Designing a small helical binder for a GYD domain

How do you hold on to a protein surface that offers so little to grip? The site on our target, a bacterial GYD domain-containing protein, is mostly the side of a helix rich in alanine and threonine, with charged residues around it and a strand alongside. A binder has to cover these short side chains while accommodating the polar groups among them.

Here is the target: MPKFVMLSTLGPDGHARLRDSPERLREVNADVESMGVKVLEQFALLGQWDFLNILEAPDELTMAKVATTLAARGTLKTMTLTAIDVEDFIATMGGGVGSGPEA

And here is the starting design, a minibinder of 75 residues: SPSLWVRNVVEQALQMPPYLWPVAVDVLIEEAEERGISQEDIDYTISALRAKGMSPESLRKVRSTLERILREQQQ

The two are predicted to dock like this:
């Protein structure tokens, strides 16, 4: 199942709710998972982004729905990236690397 | 001025590749049905999507759908 990286920042309404009660992030995660996404890993960040999530979802359409829904609710503004396992990337792009020993 | 939730949805959608815009429009429509929508929200949405190159045919469909929702709110 495809993986995605989601970087996010707190929206104005997210500031009020999550900064006062950071455990409410678990409620946000439950909402996201109810849309067909699995949160594999999650980190709070230092810098311009507030959170990083590693997500598993069936496709980019599912991720677009999640991202837009979070924006509509004012909870988070997000940037979503398709994640390719680095070994799969090497095997696909590295024909010289992956095919050298077998050739 | 447009509602904050509408601005947030549209701004999120415009960061996506155009082939994903229909998904964002569907979420906008679903939220509009639940929360209501104003004429200012509709005009903002159409203007923003037009500026980013959504086709005139798609813009007419989005506008028609949102205006129907607005009319149903007023009944």
């Amino acid at each position: 199942m495809p993986k995605f990286v989601m970087l996010s920042t707190l929206g104005p309404d997210g500031h009020a709710r999550l900064r006062d009660s950071p455990e409410r992030l678990r409620e946000v995660n439950a909402d996201v998972e109810s849309m067909g996404v699995k949160v594999l890993e999650q980190f709070a960040l230092l810098g311009q982004w507030d959170f990083l999530n590693i997500l598993e979802a069936p496709d980019e359409l599912t991720m677009a729905k999640v991202a837009t829904t979070l924006a509509a609710r004012g909870t988070l503004k997000t940037m979503t990236l398709t994640a390719i396992d680095v070994e799969d990337f090497i095997a696909t792009m590295g024909g010289g690397v992956g095919s050298g020993p077998e050739a | 001025s447009p509602s904050l939730w509408v601005r947030n949805v549209v701004e999120q959608a415009l960061q996506m590749p155009p082939y994903l815009w229909p998904v964002a429009v569907d979420v906008l429509i679903e939220e509009a049905e639940e929360r209501g929508i104003s004429q200012e929200d509709i005009d903002y949405t159409i203007s923003a999507l037009r500026a980013k190159g959504m086709s005139p045919e798609s813009l007419r469909k989005v506008r028609s759908t949102l205006e129907r929702i607005l009319r149903e709110q007023q009944q």

Nothing here has been measured; every structure and every effect on binding is a prediction.

At the outset, the binder's first helix lies against target A67, T68, A71 and A72 and reaches T78 on the strand. Its second helix runs from target E60 to A72. Each step mutates the current lead and is compared with it.

We begin with N8D on the binder, which is predicted to be harmless but no help. The aspartate keeps the asparagine's contact with target A71 and adds a salt bridge to K77, while binder E31 pairs with target R73. Perhaps these charge pairs only repay the cost of shedding water. We keep the starting design.

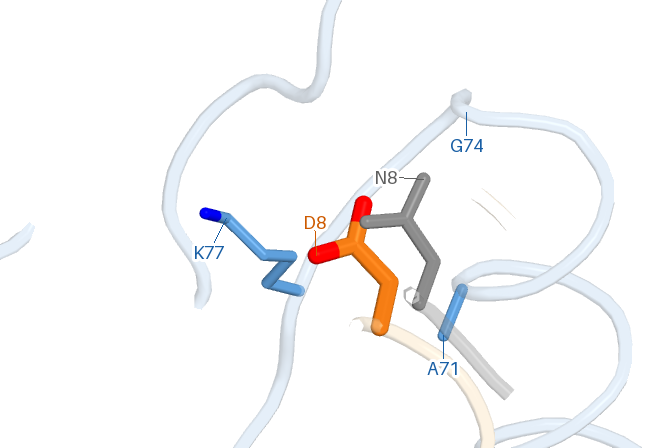
N8D with target A71, G74 and K77, the old side chain in gray, the new one in orange and the target's residues in blue. The close-ups each come from a single predicted structure, whose polar contacts are dashed; the discussion ignores those that don't recur across predictions.

With E11D, predicted binding is essentially unchanged. The glutamate only grazes target K77, and the shorter aspartate makes no lasting contact, so there seems little to lose. The mutation is not kept.

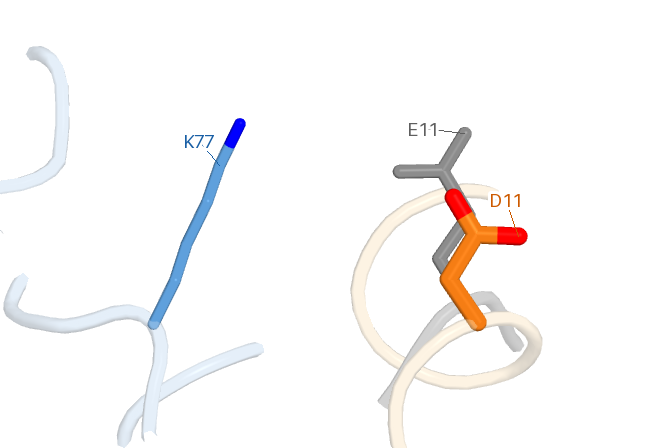
E11D with target K77.

Next come Q12I and R35F together, and predicted binding is weaker. Binder Q12 normally rests against target A67 and A71 and hydrogen bonds to T78, including its backbone, while binder R35 hydrogen bonds to the backbone of A72. Neither replacement side chain can make such bonds, and the mutant cannot be placed reliably on the target. We drop the pair without knowing how to divide the blame.

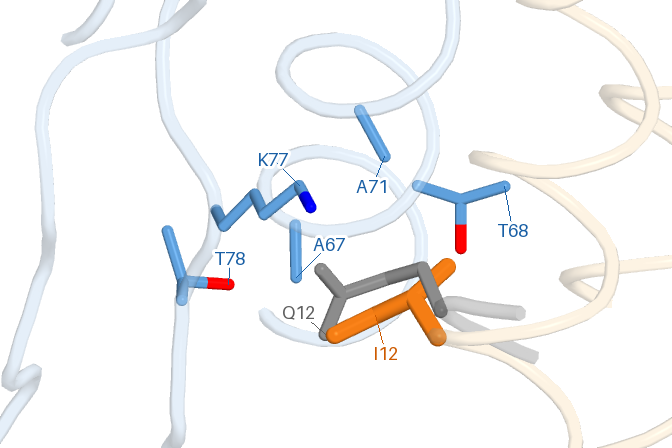
Q12I with target A67, T68, A71, K77 and T78.

V23A, in the second helix, is predicted to improve binding. Valine touches target L61, A64 and K65; alanine gives up A64. In return, binder Y19 settles against target E60, and binder D26 forms a salt bridge with K65. A smaller side chain may let the helix sit more comfortably. This becomes the current lead.

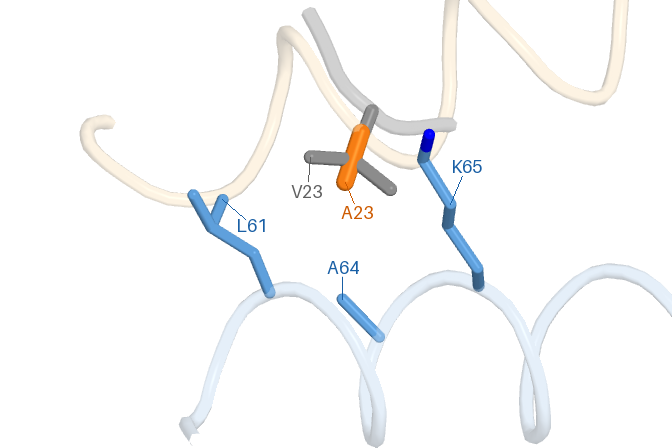
V23A with target L61, A64 and K65.

In the first helix, V9W is predicted to be helpful. Valine meets target T68 and A72, whereas tryptophan meets only T68. Elsewhere, binder Q12 and M16 gain contact with T68, E31 pairs with target R73, and R35 loses its backbone bond. The benefit may therefore come from a resettling of the interface around T68. We carry W9 forward.

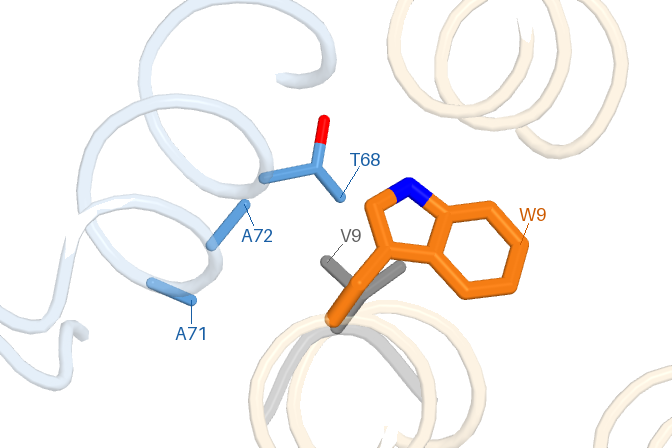
V9W with target T68, A71 and A72.

Now take A23I, which is predicted to impair binding severely. Alanine fits against target L61 and K65, but with isoleucine no convincing bound arrangement emerges. A bulky, branched side chain probably holds the helices apart. Alanine stays.

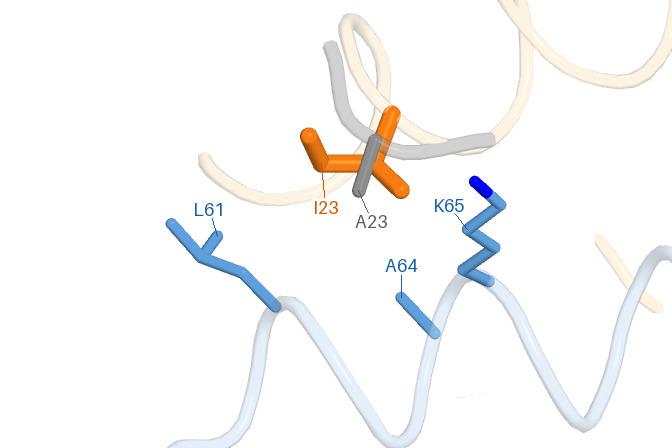
A23I with target L61, A64 and K65.

For Q12N, predicted binding is much weaker. The glutamine lies across target A67, T68 and A71 and bonds to T78, while the mutant has no dependable placement. Asparagine offers the same amide on a chain one carbon shorter, which suggests that reach matters. The current lead stands.

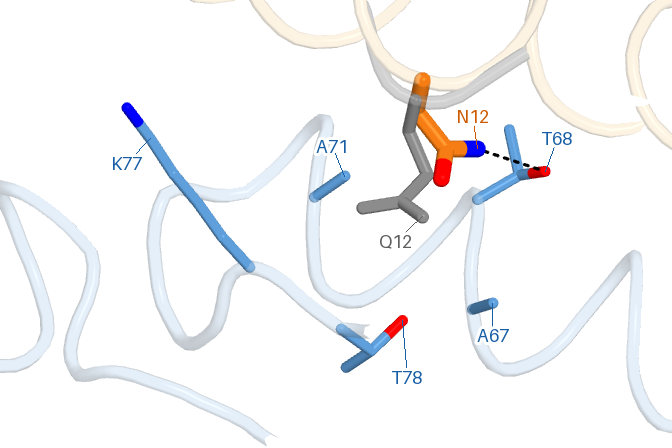
Q12N with target A67, T68, A71, K77 and T78.

Q12L, at the same position, is predicted to be very harmful. Leucine preserves the contacts with target A67, T68 and A71, but the hydrogen bonds to T78 disappear. Taken with the asparagine result, this implies that the site needs both length and a polar tip. We retain glutamine.

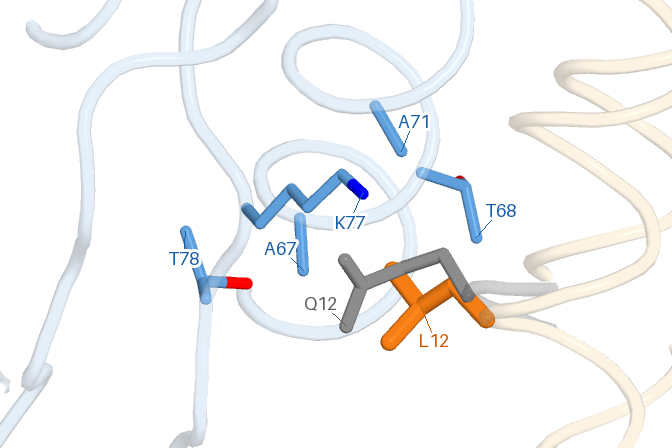
Q12L with target A67, T68, A71, K77 and T78.

With A23L, predicted binding is far weaker. Alanine's fit against target L61 and K65 gives way to a complex that cannot be modelled with confidence. Leucine branches farther from the backbone than isoleucine, so their shared problem is probably size. It is set aside.

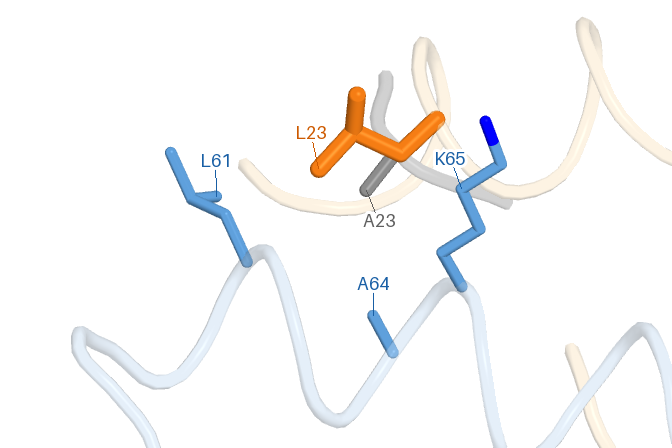
A23L with target L61, A64 and K65.

E11W is predicted to impair binding. In the current lead, binder E11 now forms a salt bridge with target K77, and tryptophan can only lean against that lysine. Since aspartate was tolerated earlier without a bridge, the cost may lie in the bulky ring or the lost negative charge. E11 remains.

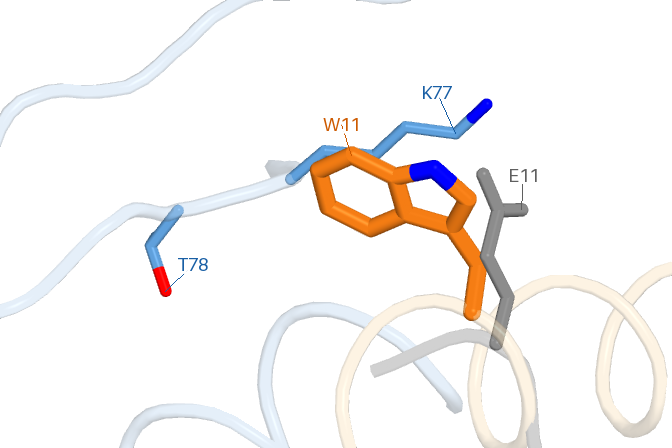
E11W with target K77 and T78.

The combination of L20I and E31D is predicted to be strongly harmful. Binder L20 covers target E60, L61 and A64, and E31 pairs with R73; after the mutations, the binder's position is uncertain. Both swaps look conservative, but one moves a branch toward the backbone and the other shortens a charge's reach. Either could be responsible, and neither is kept.

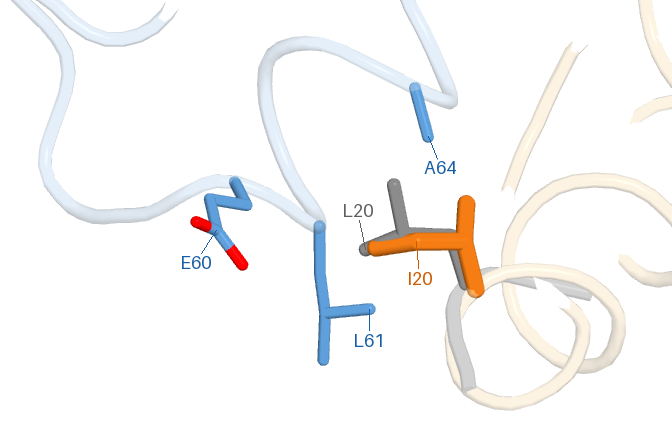
L20I with target E60, L61 and A64.

When the mutation is E31F, predicted binding is stronger. The salt bridge to target R73 goes, and the ring instead spreads over T69, A72 and R73. Even a charged residue such as arginine has a hydrocarbon stem, and covering this patch seems worth more than pairing with its charge. F31 joins the current lead.

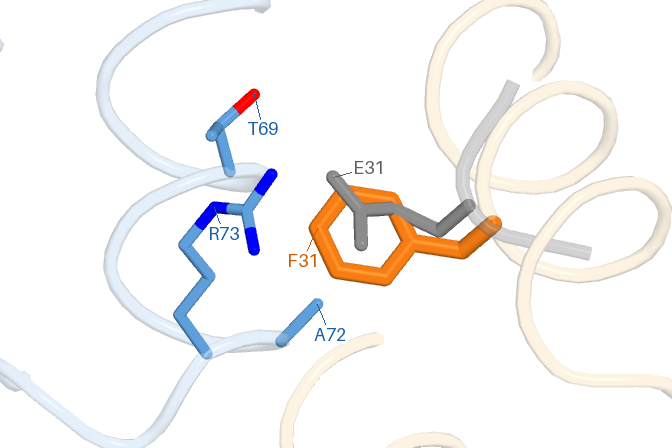
E31F with target T69, A72 and R73.

P17E and Y19R, made together, are predicted to be helpful. Binder position 17, in a loop, has no persistent target contact before or after. At position 19, tyrosine's hydrogen bond and packing with target E60 give way to a salt bridge, while binder L20 loses touch with L61 and A64. The charge pair is a plausible explanation, but the loop change could also contribute. Both go forward.

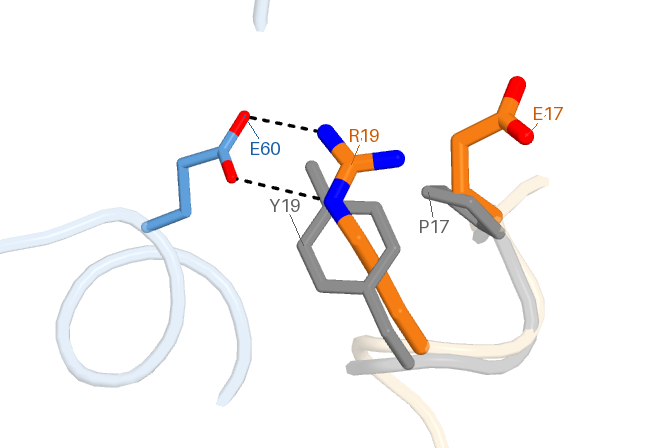
Y19R, made together with P17E, and target E60.

For A23V with F31N, predicted binding is weaker. Valine regains target A64, as does binder L20, but the salt bridge from binder D26 to K65 is lost. Asparagine merely brushes A72, where phenylalanine also covered T69 and R73. Earlier steps suggest that both mutations could hurt, though we cannot separate them here. The current lead is unchanged.

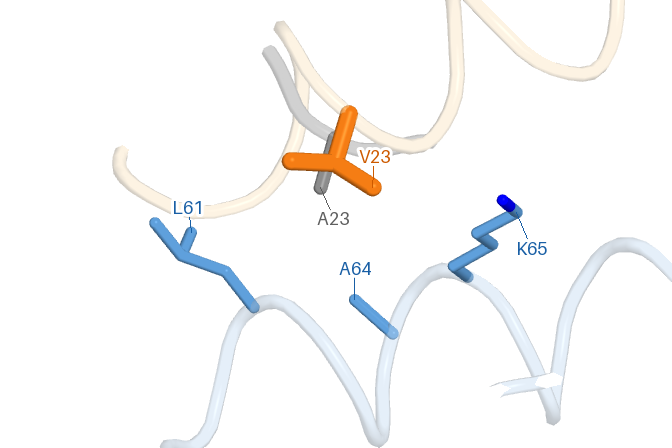
A23V with target L61, A64 and K65.

N8H is predicted to be harmless, with no real gain. The asparagine by now only skims target P12, A71 and G74. Histidine makes firmer contact with P12, but binder E11 loses its bridge to K77, and these effects may cancel. We stay with asparagine.

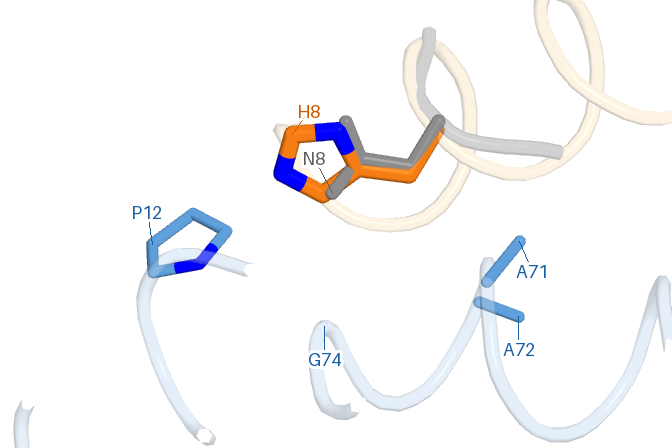
N8H with target P12, A71, A72 and G74.

In the loop, M16W is predicted to be harmful. Methionine lies against target A64 and T68; tryptophan touches A64, A67 and T80 and hydrogen bonds to T68. Binder L20 recovers L61, but W5, Q12 and V27 lose contact with target A72, A67 and T69, respectively. The large ring seems to gain locally by unsettling the rest of the interface. Methionine is kept.

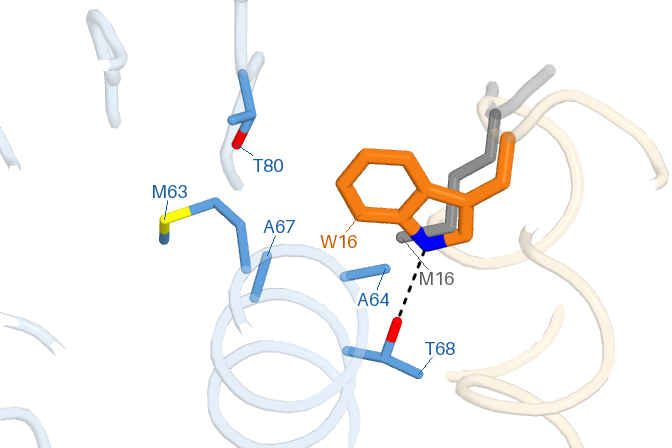
M16W with target M63, A64, A67, T68 and T80.

The best design overall therefore carries V9W, P17E, Y19R, V23A and E31F. Its interface is modelled with confidence, and its predicted binding is much stronger than that of the starting design.

Here is its sequence: SPSLWVRNWVEQALQMEPRLWPAAVDVLIEFAEERGISQEDIDYTISALRAKGMSPESLRKVRSTLERILREQQQ

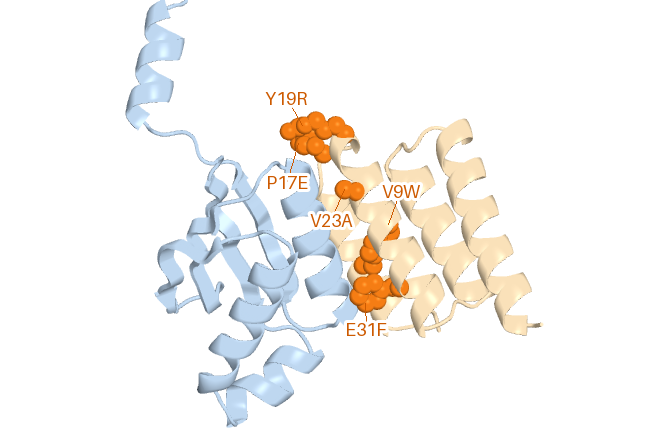
The whole final complex, with the target in pale blue, the binder in pale orange and the side chains that differ from the start as orange spheres.

So what does this target want? The predictions favor glutamine at binder position 12, long enough to cross the target helix and able to hydrogen bond to T78. They favor alanine at 23, facing target L61 and K65, and aromatic rings at 9, against T68, and at 31, over T69, A72 and R73. Binder W5, M16, L20 and V27 complete the nonpolar surface.

Around that surface, the favored design matches charges: binder E11 with target K77, D26 with K65, and R19 with E60, although R19 was only tried alongside E17. Position 8 appears tolerant. The predictions argue against shortening Q12 or removing its amide, enlarging A23, putting tryptophan at 11 or 16, and combining L20I with E31D. They favor bulk only where there seems to be room for it, and a small side chain where the helices come close.